# Mutating a minibinder against a bacterial phosphatidylinositol-4-phosphate 5-kinase

A loop tyrosine, set beside strands rich in hydrophobic side chains, marked the binding site on the target, a phosphatidylinositol-4-phosphate 5-kinase (possibly a single domain) from Gammaproteobacteria incertae sedis.

Target sequence: MKDVEHTQKLFNDMKQVTTYRDGKKHGKETYWYPIGQKASECFYIDNKLEGELTAWTEFGLVIQQDNYKSGLLHGLSRVWNEEGQLESEIMFKHGKPSGKFTFYENGVKVKEGVADYSNDDSPYNFDNETVN

Starting 72-residue minibinder: VRVFRERVPLRDPGNPFRREQAIRRAYIRALAAVLMADEGDYDFLDFRFYYEDDDDGNPVVVVVLTVRRRRR

The two are predicted to dock like this:
Amino acid sequence: MKDVEHTQKLFNDMKQVTTYRDGKKHGKETYWYPIGQKASECFYIDNKLEGELTAWTEFGLVIQQDNYKSGLLHGLSRVWNEEGQLESEIMFKHGKPSGKFTFYENGVKVKEGVADYSNDDSPYNFDNETVN
Amino acid sequence: VRVFRERVPLRDPGNPFRREQAIRRAYIRALAAVLMADEGDYDFLDFRFYYEDDDDGNPVVVVVLTVRRRRR
């Protein structure tokens, strides 16, 4: 068996279930709210985010959906408010906005356009963290 | 050089899920601010985040996105 699931209870009774291969995150990672609702789901290849990331409220409304490639935002990123209304859609390539974007306020489109920031590799990934 | 700074509430700061969620949401808000600006294209120079308390003592995540306007 190459893949191993680890379950860990977090400080406030949230649950984290992560799949590992050879000591590195590989496959699905799920967070659960204490009430049993899935809080987020994402996927890893060799410790790097790959594919879809989805996050929900405690009541099952989607509030975030991102796409990753090799640890960087790559593809469509959507954010909703807690009332279920879409707030933003941004296309990413290599961790930067590249392609169509649209912003909404109270369900109404307020801005849209095309971004072109894809010409260089992004330095950002979520493994980089500044501690104060 | 322009700096875009966004703050997002951090509920339950001892929870690594809440920290990651707040950071990601603050990053998207900072990018939205860049895209909403009427000043043309930017080069992205730096991304940082840190934790602090707001004026009411509630924990927040602050994301700082440093950009520079591209030359034509």

The binder's second strand met that tyrosine, target Y117, while its first helix lay across the hydrophobic strands. All structures and binding outcomes here were computationally predicted, not measured. Each candidate carried script-chosen binder mutations and was compared with the reference, the best design up to that point.

## 1. Positions 20 and 32

Two helix residues changed: E to L at position 20, which had grazed target Y31, and A to Y at position 32, which had rested on target F103. The candidate was expected to reduce affinity. Binder Y32 kept that contact and hydrogen-bonded to target E105, but the binder shifted, losing its salt bridge to target E58 and some hydrophobic packing. Tyrosine may have been too bulky here.

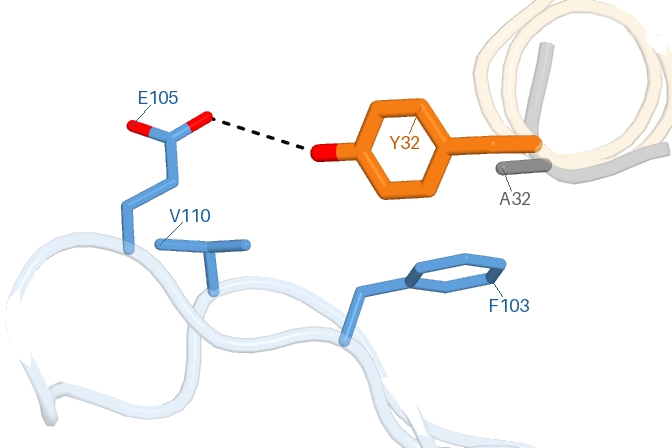
A to Y at position 32 near target F103 and E105, with the old side chain gray, the new one orange and target residues blue. Each close-up shows one of several predicted models, with close polar atoms joined by dashes; the description keeps to bonds found in a majority of the models.

## 2. Positions 31 and 39

L to Q at position 31 altered a helix residue touching target F92 and P97, and E to L at position 39 a loop residue without steady contacts. The pair was expected to enhance affinity and became the reference. Glutamine kept both partners, leucine found none, and binder R25 lost its salt bridge to target E87. These contacts did not explain the gain.

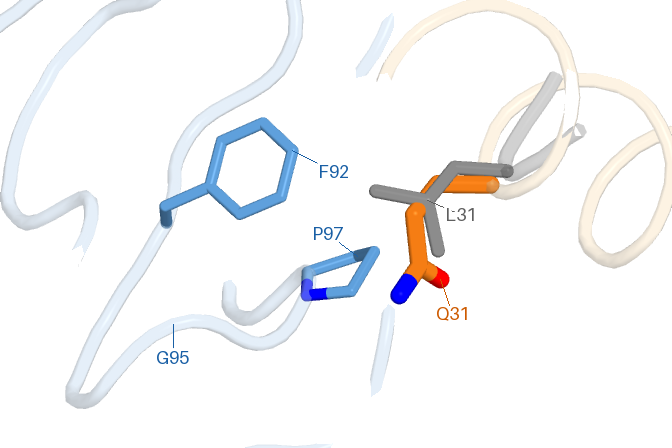
L to Q at position 31, beside target F92, G95 and P97.

## 3. Positions 42 and 47

The second strand received Y to I at position 42, which by now lacked steady contacts, and F to E at position 47, which had lain against target Y124. Affinity was expected to be greatly enhanced, and both mutations were carried forward. Binder I42 packed against target Y117, while binder E47 formed a salt bridge with target K96, hydrogen-bonded to S122 and touched F126. Charge pairing and new packing plausibly anchored the strand, though their contributions were not separated.

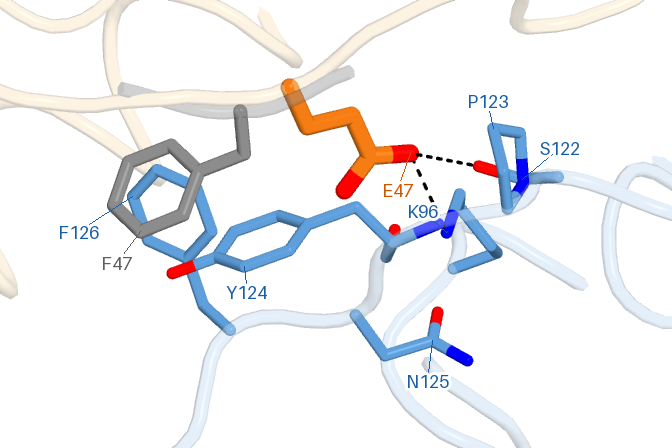
F to E at position 47, with target K96, S122, Y124 and F126.

## 4. Positions 35 and 42

L to F at position 35 replaced a helix residue nestled among target I90, P97, F101, F103 and Y117; I to T at position 42 replaced another partner of Y117. A large reduction in affinity was expected. The binder could not be placed reliably, leaving its contacts unknown. Phenylalanine may have overfilled the pocket, or polar threonine weakened strand packing.

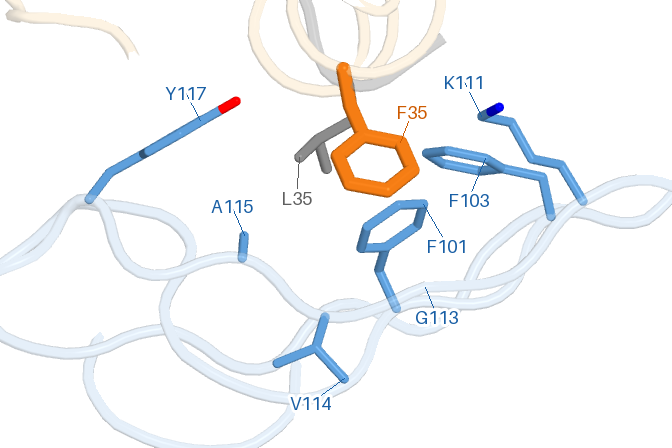
L to F at position 35, laid onto the reference pose near target F101, F103 and Y117.

## 5. Positions 20, 24 and 28

The helix took E to H at position 20, R to S at position 24 and I to L at position 28, previously beside target E29, L53 and V79, respectively. Together they were expected to reduce affinity. Histidine hydrogen-bonded to target N128 and serine to Q64, while leucine moved to Q64 and F92. The polar contacts perhaps failed to replace the original packing.

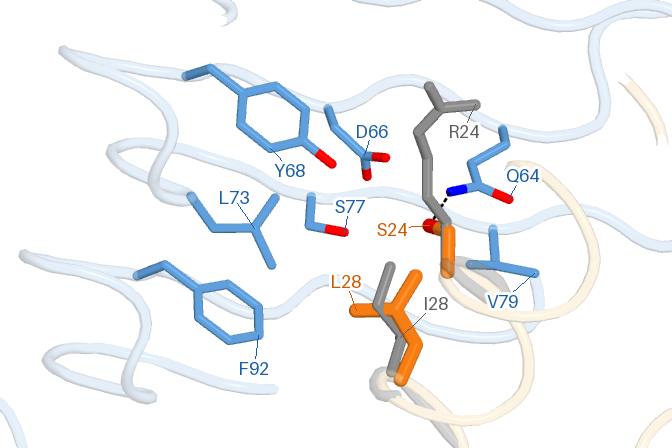
I to L at position 28 and R to S at position 24, near target Q64, V79 and F92.

## 6. Positions 14, 27 and 35

This candidate combined G to P at position 14, a free loop site, Y to K at position 27, which had contacted target L73, G95 and F126, and L to M at position 35, in the hydrophobic pocket. Expected affinity fell sharply. Proline reached target F11 and methionine kept all its partners except Y117, but lysine held none, and the salt bridge to target K96 disappeared. Losing the aromatic ring probably contributed.

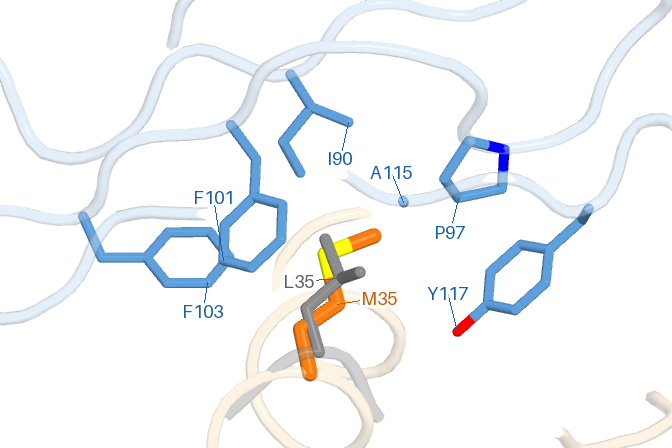
L to M at position 35, among target I90, P97, F101 and F103.

## 7. Positions 47 and 49

E to R at position 47 reversed the charge facing target K96, and F to Y at position 49 modified a ring touching target F126 and V131. The mutations were expected to reduce affinity. Arginine hydrogen-bonded to the target backbone at N125 and F126, and tyrosine moved to E129 and T130. Those contacts apparently could not replace the salt bridge.

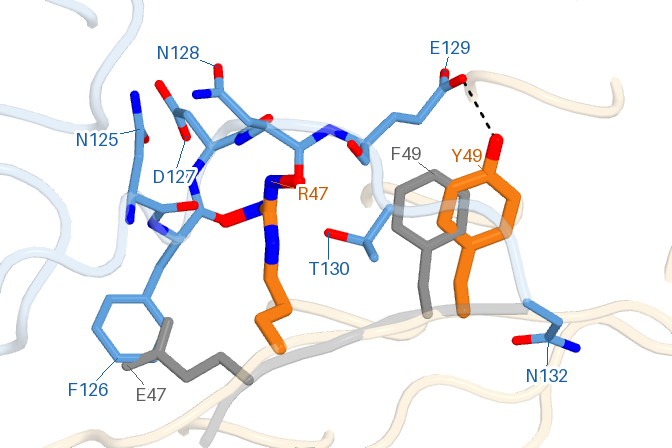
E to R at position 47 and F to Y at position 49, near target N125, F126, E129 and T130.

## 8. Positions 12, 20 and 25

The mutations were D to M at position 12, a loop partner of target F11 and N12; E to M at position 20, near target E29; and R to H at position 25, which had hydrogen-bonded to the target backbone at I63 and W80. They were expected to reduce affinity greatly. The methionines touched target N12 and T130, but hydrogen bonds from binder positions 12 and 25 vanished, possibly at a combined cost.

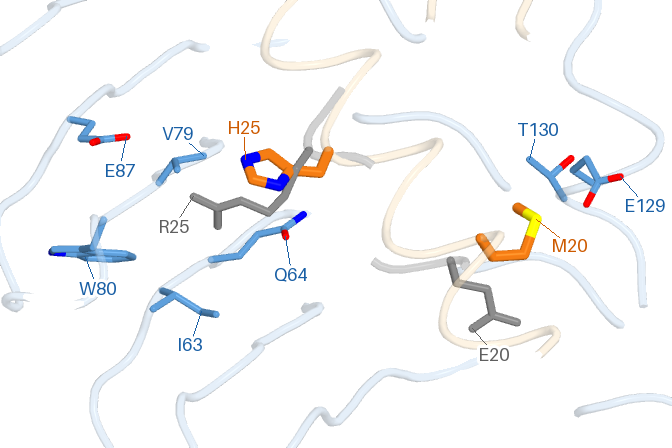
R to H at position 25 and E to M at position 20, with target I63, W80 and T130.

## 9. Positions 14 and 24

G to I at position 14, which had no steady partner, accompanied R to I at position 24, which had leaned on target L53. Reduced affinity was expected. Binder I14 stayed free and I24 met target Y68, while the pose shifted and binder F17 left target M14 and A39. Unseating that ring was a plausible cause.

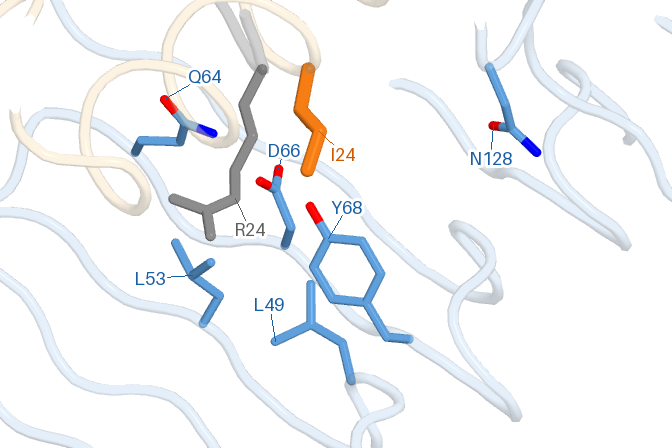
R to I at position 24, near target L53 and Y68.

## 10. Positions 47 and 49

E to H at position 47 replaced the partner of target K96, alongside F to Y at position 49, previously against target F126 and V131. This candidate was expected to reduce affinity. Histidine engaged target F126, and tyrosine T130 and V131. Histidine lacks a negative charge, so the missing salt bridge probably mattered.

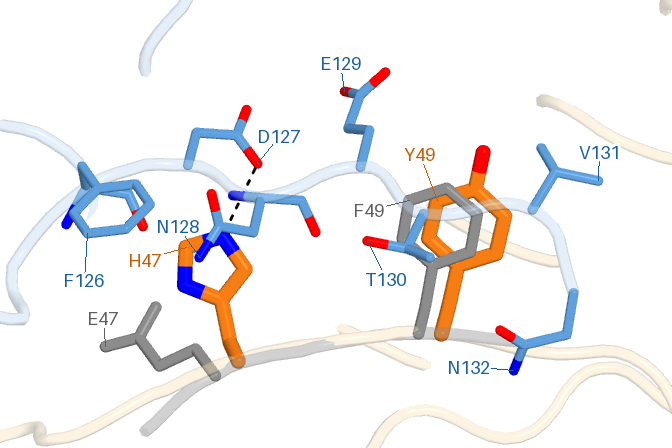
E to H at position 47 and F to Y at position 49, beside target F126, T130 and V131.

## 11. Positions 25 and 44

R to F at position 25 replaced the hydrogen-bond donor to target I63 and W80; F to Y at position 44 altered a strand residue contacting target K96, Y117 and D120. Expected affinity was essentially unchanged, and the reference stayed. Phenylalanine lay against target V79, and tyrosine retained K96 and Y117. The arginine's hydrogen bonds thus seemed replaceable in this setting.

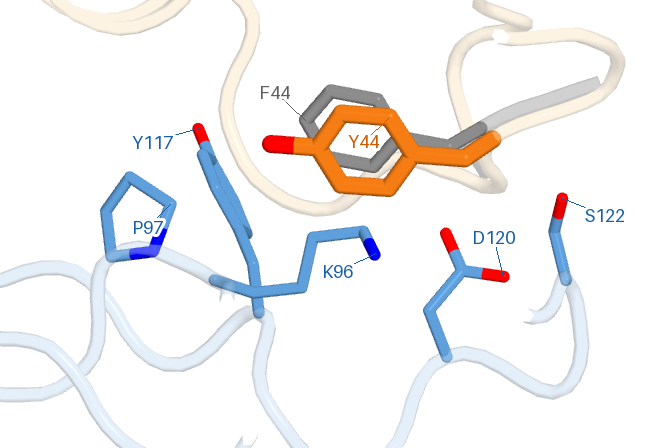
F to Y at position 44, with target K96, Y117 and D120.

## 12. Positions 24, 42 and 49

Three tyrosines entered: R to Y at position 24, I to Y at position 42 and F to Y at position 49, formerly against target L53, Y117 and the F126/V131 pair, respectively. Affinity was expected to drop steeply. Binder Y42 and Y49 each kept an aromatic partner, but Y24 moved to target L49 and Y68. Binder F17 again lost target M14 and A39, suggesting a disturbed helix fit.

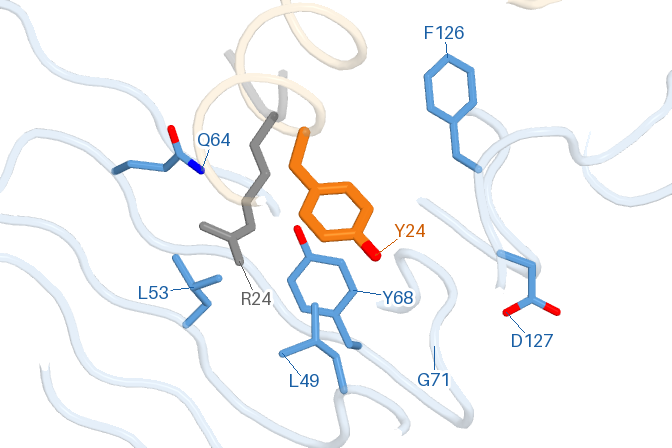
R to Y at position 24, near target L49, L53 and Y68.

## 13. Positions 19 and 20

R to K at position 19, which lacked steady contacts, came with E to W at position 20, close to the like-charged target E29. The pair was expected to reduce affinity. Lysine remained free and tryptophan touched target V131. The contacts offered no clear explanation, since an apparent repulsion had been removed.

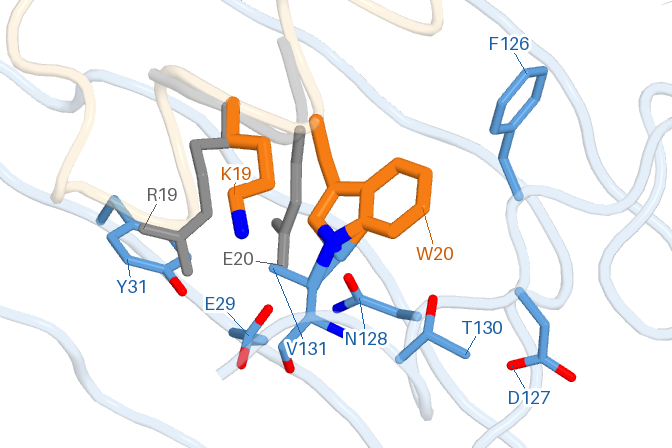
E to W at position 20 and R to K at position 19, with target E29 and V131.

## 14. Positions 12, 15 and 32

D to V at position 12 and N to F at position 15 changed two loop partners of target F11, and A to W at position 32 enlarged a partner of target F103. Greatly reduced affinity was expected. Both loop residues disengaged, tryptophan added target E87 and S88, and binder F17 lost packing. Loop detachment or crowding under the helix could have been responsible.

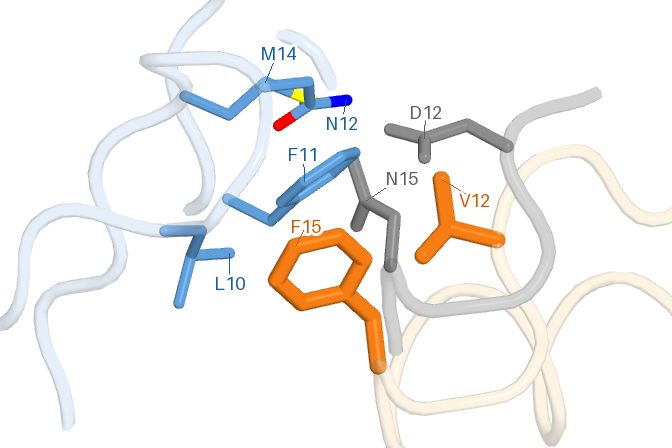
N to F at position 15 and D to V at position 12, near target F11 and N12.

## 15. Positions 42 and 44

I to A at position 42 and F to L at position 44 shrank two strand residues touching target Y117, the latter also K96 and D120. They were expected to reduce affinity severely. Only glancing contacts remained at both positions, and the salt bridge to target K96 broke. The smaller side chains probably could not hold the strand in place.

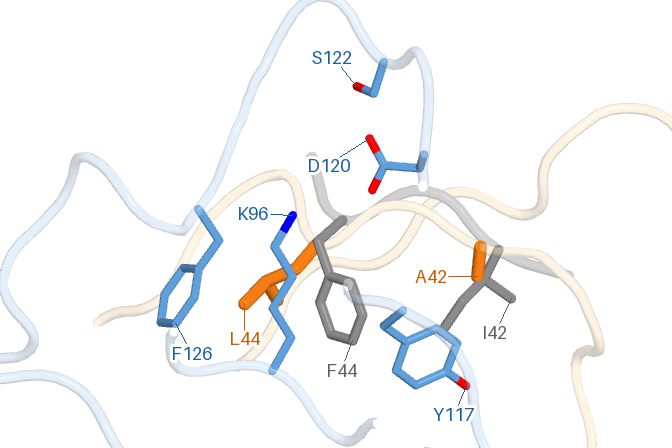
F to L at position 44 and I to A at position 42, beside target K96 and Y117.

## 16. Positions 47 and 48

E to F at position 47 returned the partner of target K96 to its starting identity, while R to Q at position 48 changed a residue grazing target F126. Expected affinity declined. Phenylalanine packed against target Y124 and F126, and glutamine had no steady partner. This near-reversal suggested that glutamate suited the site better than a ring.

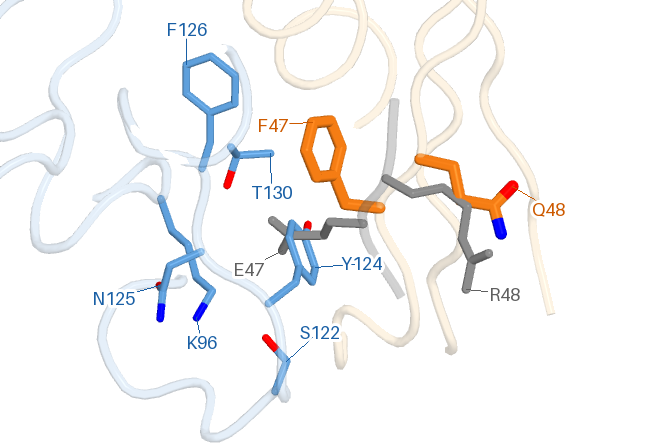
E to F at position 47 and R to Q at position 48, with target K96, Y124 and F126.

## 17. Positions 11 and 63

R to K at position 11, an unengaged loop site, joined V to A at position 63, a third-strand partner of target F126. Little change in affinity was expected, and neither was kept. Lysine formed a salt bridge with target E82, while alanine lost contact. The effects were perhaps small or offsetting.

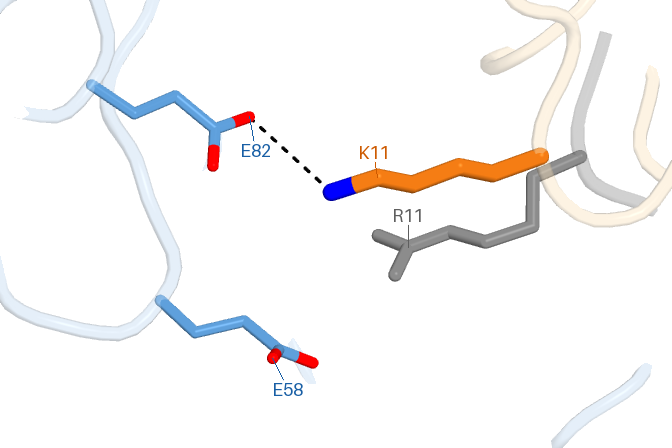
R to K at position 11, near target E58 and E82.

## 18. Positions 16, 29 and 40

The candidate carried P to E at position 16, previously against target L10; R to Y at position 29, previously unengaged; and G to K at position 40, which had brushed target Y117. It was expected to enhance affinity and became the reference. Binder Y29 hydrogen-bonded to target E87, whereas binder E16 and K40 made little or no contact. New hydrogen bonds also joined binder N15 and L39 to target F11 and Y117. These bonds may have helped, but no mutation was isolated.

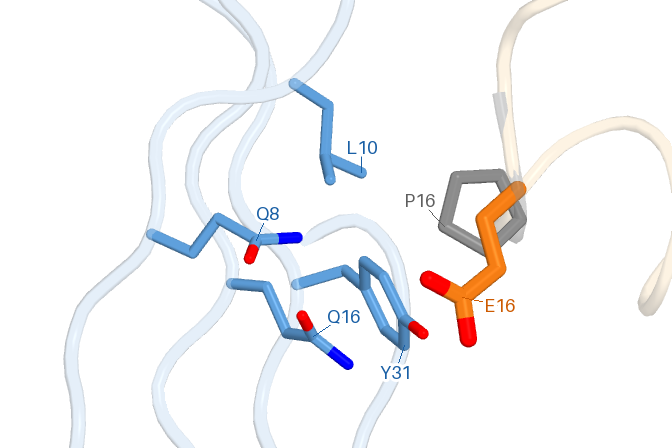
P to E at position 16, with target Q8, L10, Q16 and Y31.

## Final design and target preferences

The best design combined the mutations of candidates 2, 3 and 18 and was expected to enhance affinity greatly over the start, with a confidently modelled interface.

Final sequence: VRVFRERVPLRDPGNEFRREQAIRRAYIYAQAAVLMADLKDIDFLDERFYYEDDDDGNPVVVVVLTVRRRRR

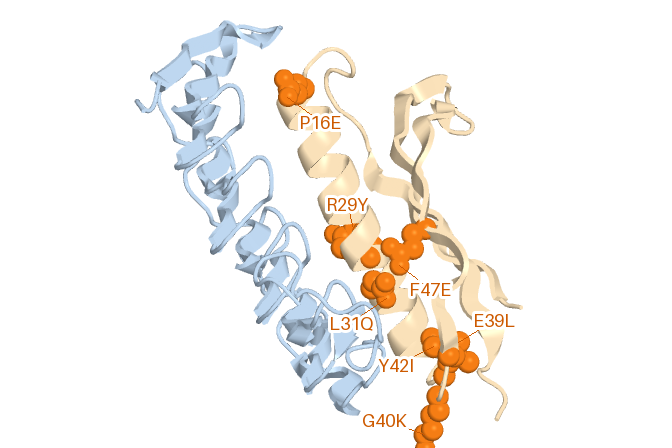
The final complex, with the target pale blue, the binder pale orange and side chains differing from the start as orange spheres.

The predictions favored a binder helix with aromatic F17 against target M14, Y31 and A39, aromatic Y27 against target L73, and L35 in the hydrophobic pocket around target F101 and F103. On the binder strand, they favored branched, nonpolar I42 and a ring at position 44 against target Y117, with an acid at position 47 facing target K96.

Because mutations always came in groups, these single-position preferences remained inferences. The predictions disfavored candidates that enlarged binder A32, shrank positions 42 and 44, made loop residues D12 and N15 hydrophobic, or replaced R24, L35 or E47. Even binder E20, despite its like-charged neighbor, was never replaced with a predicted gain.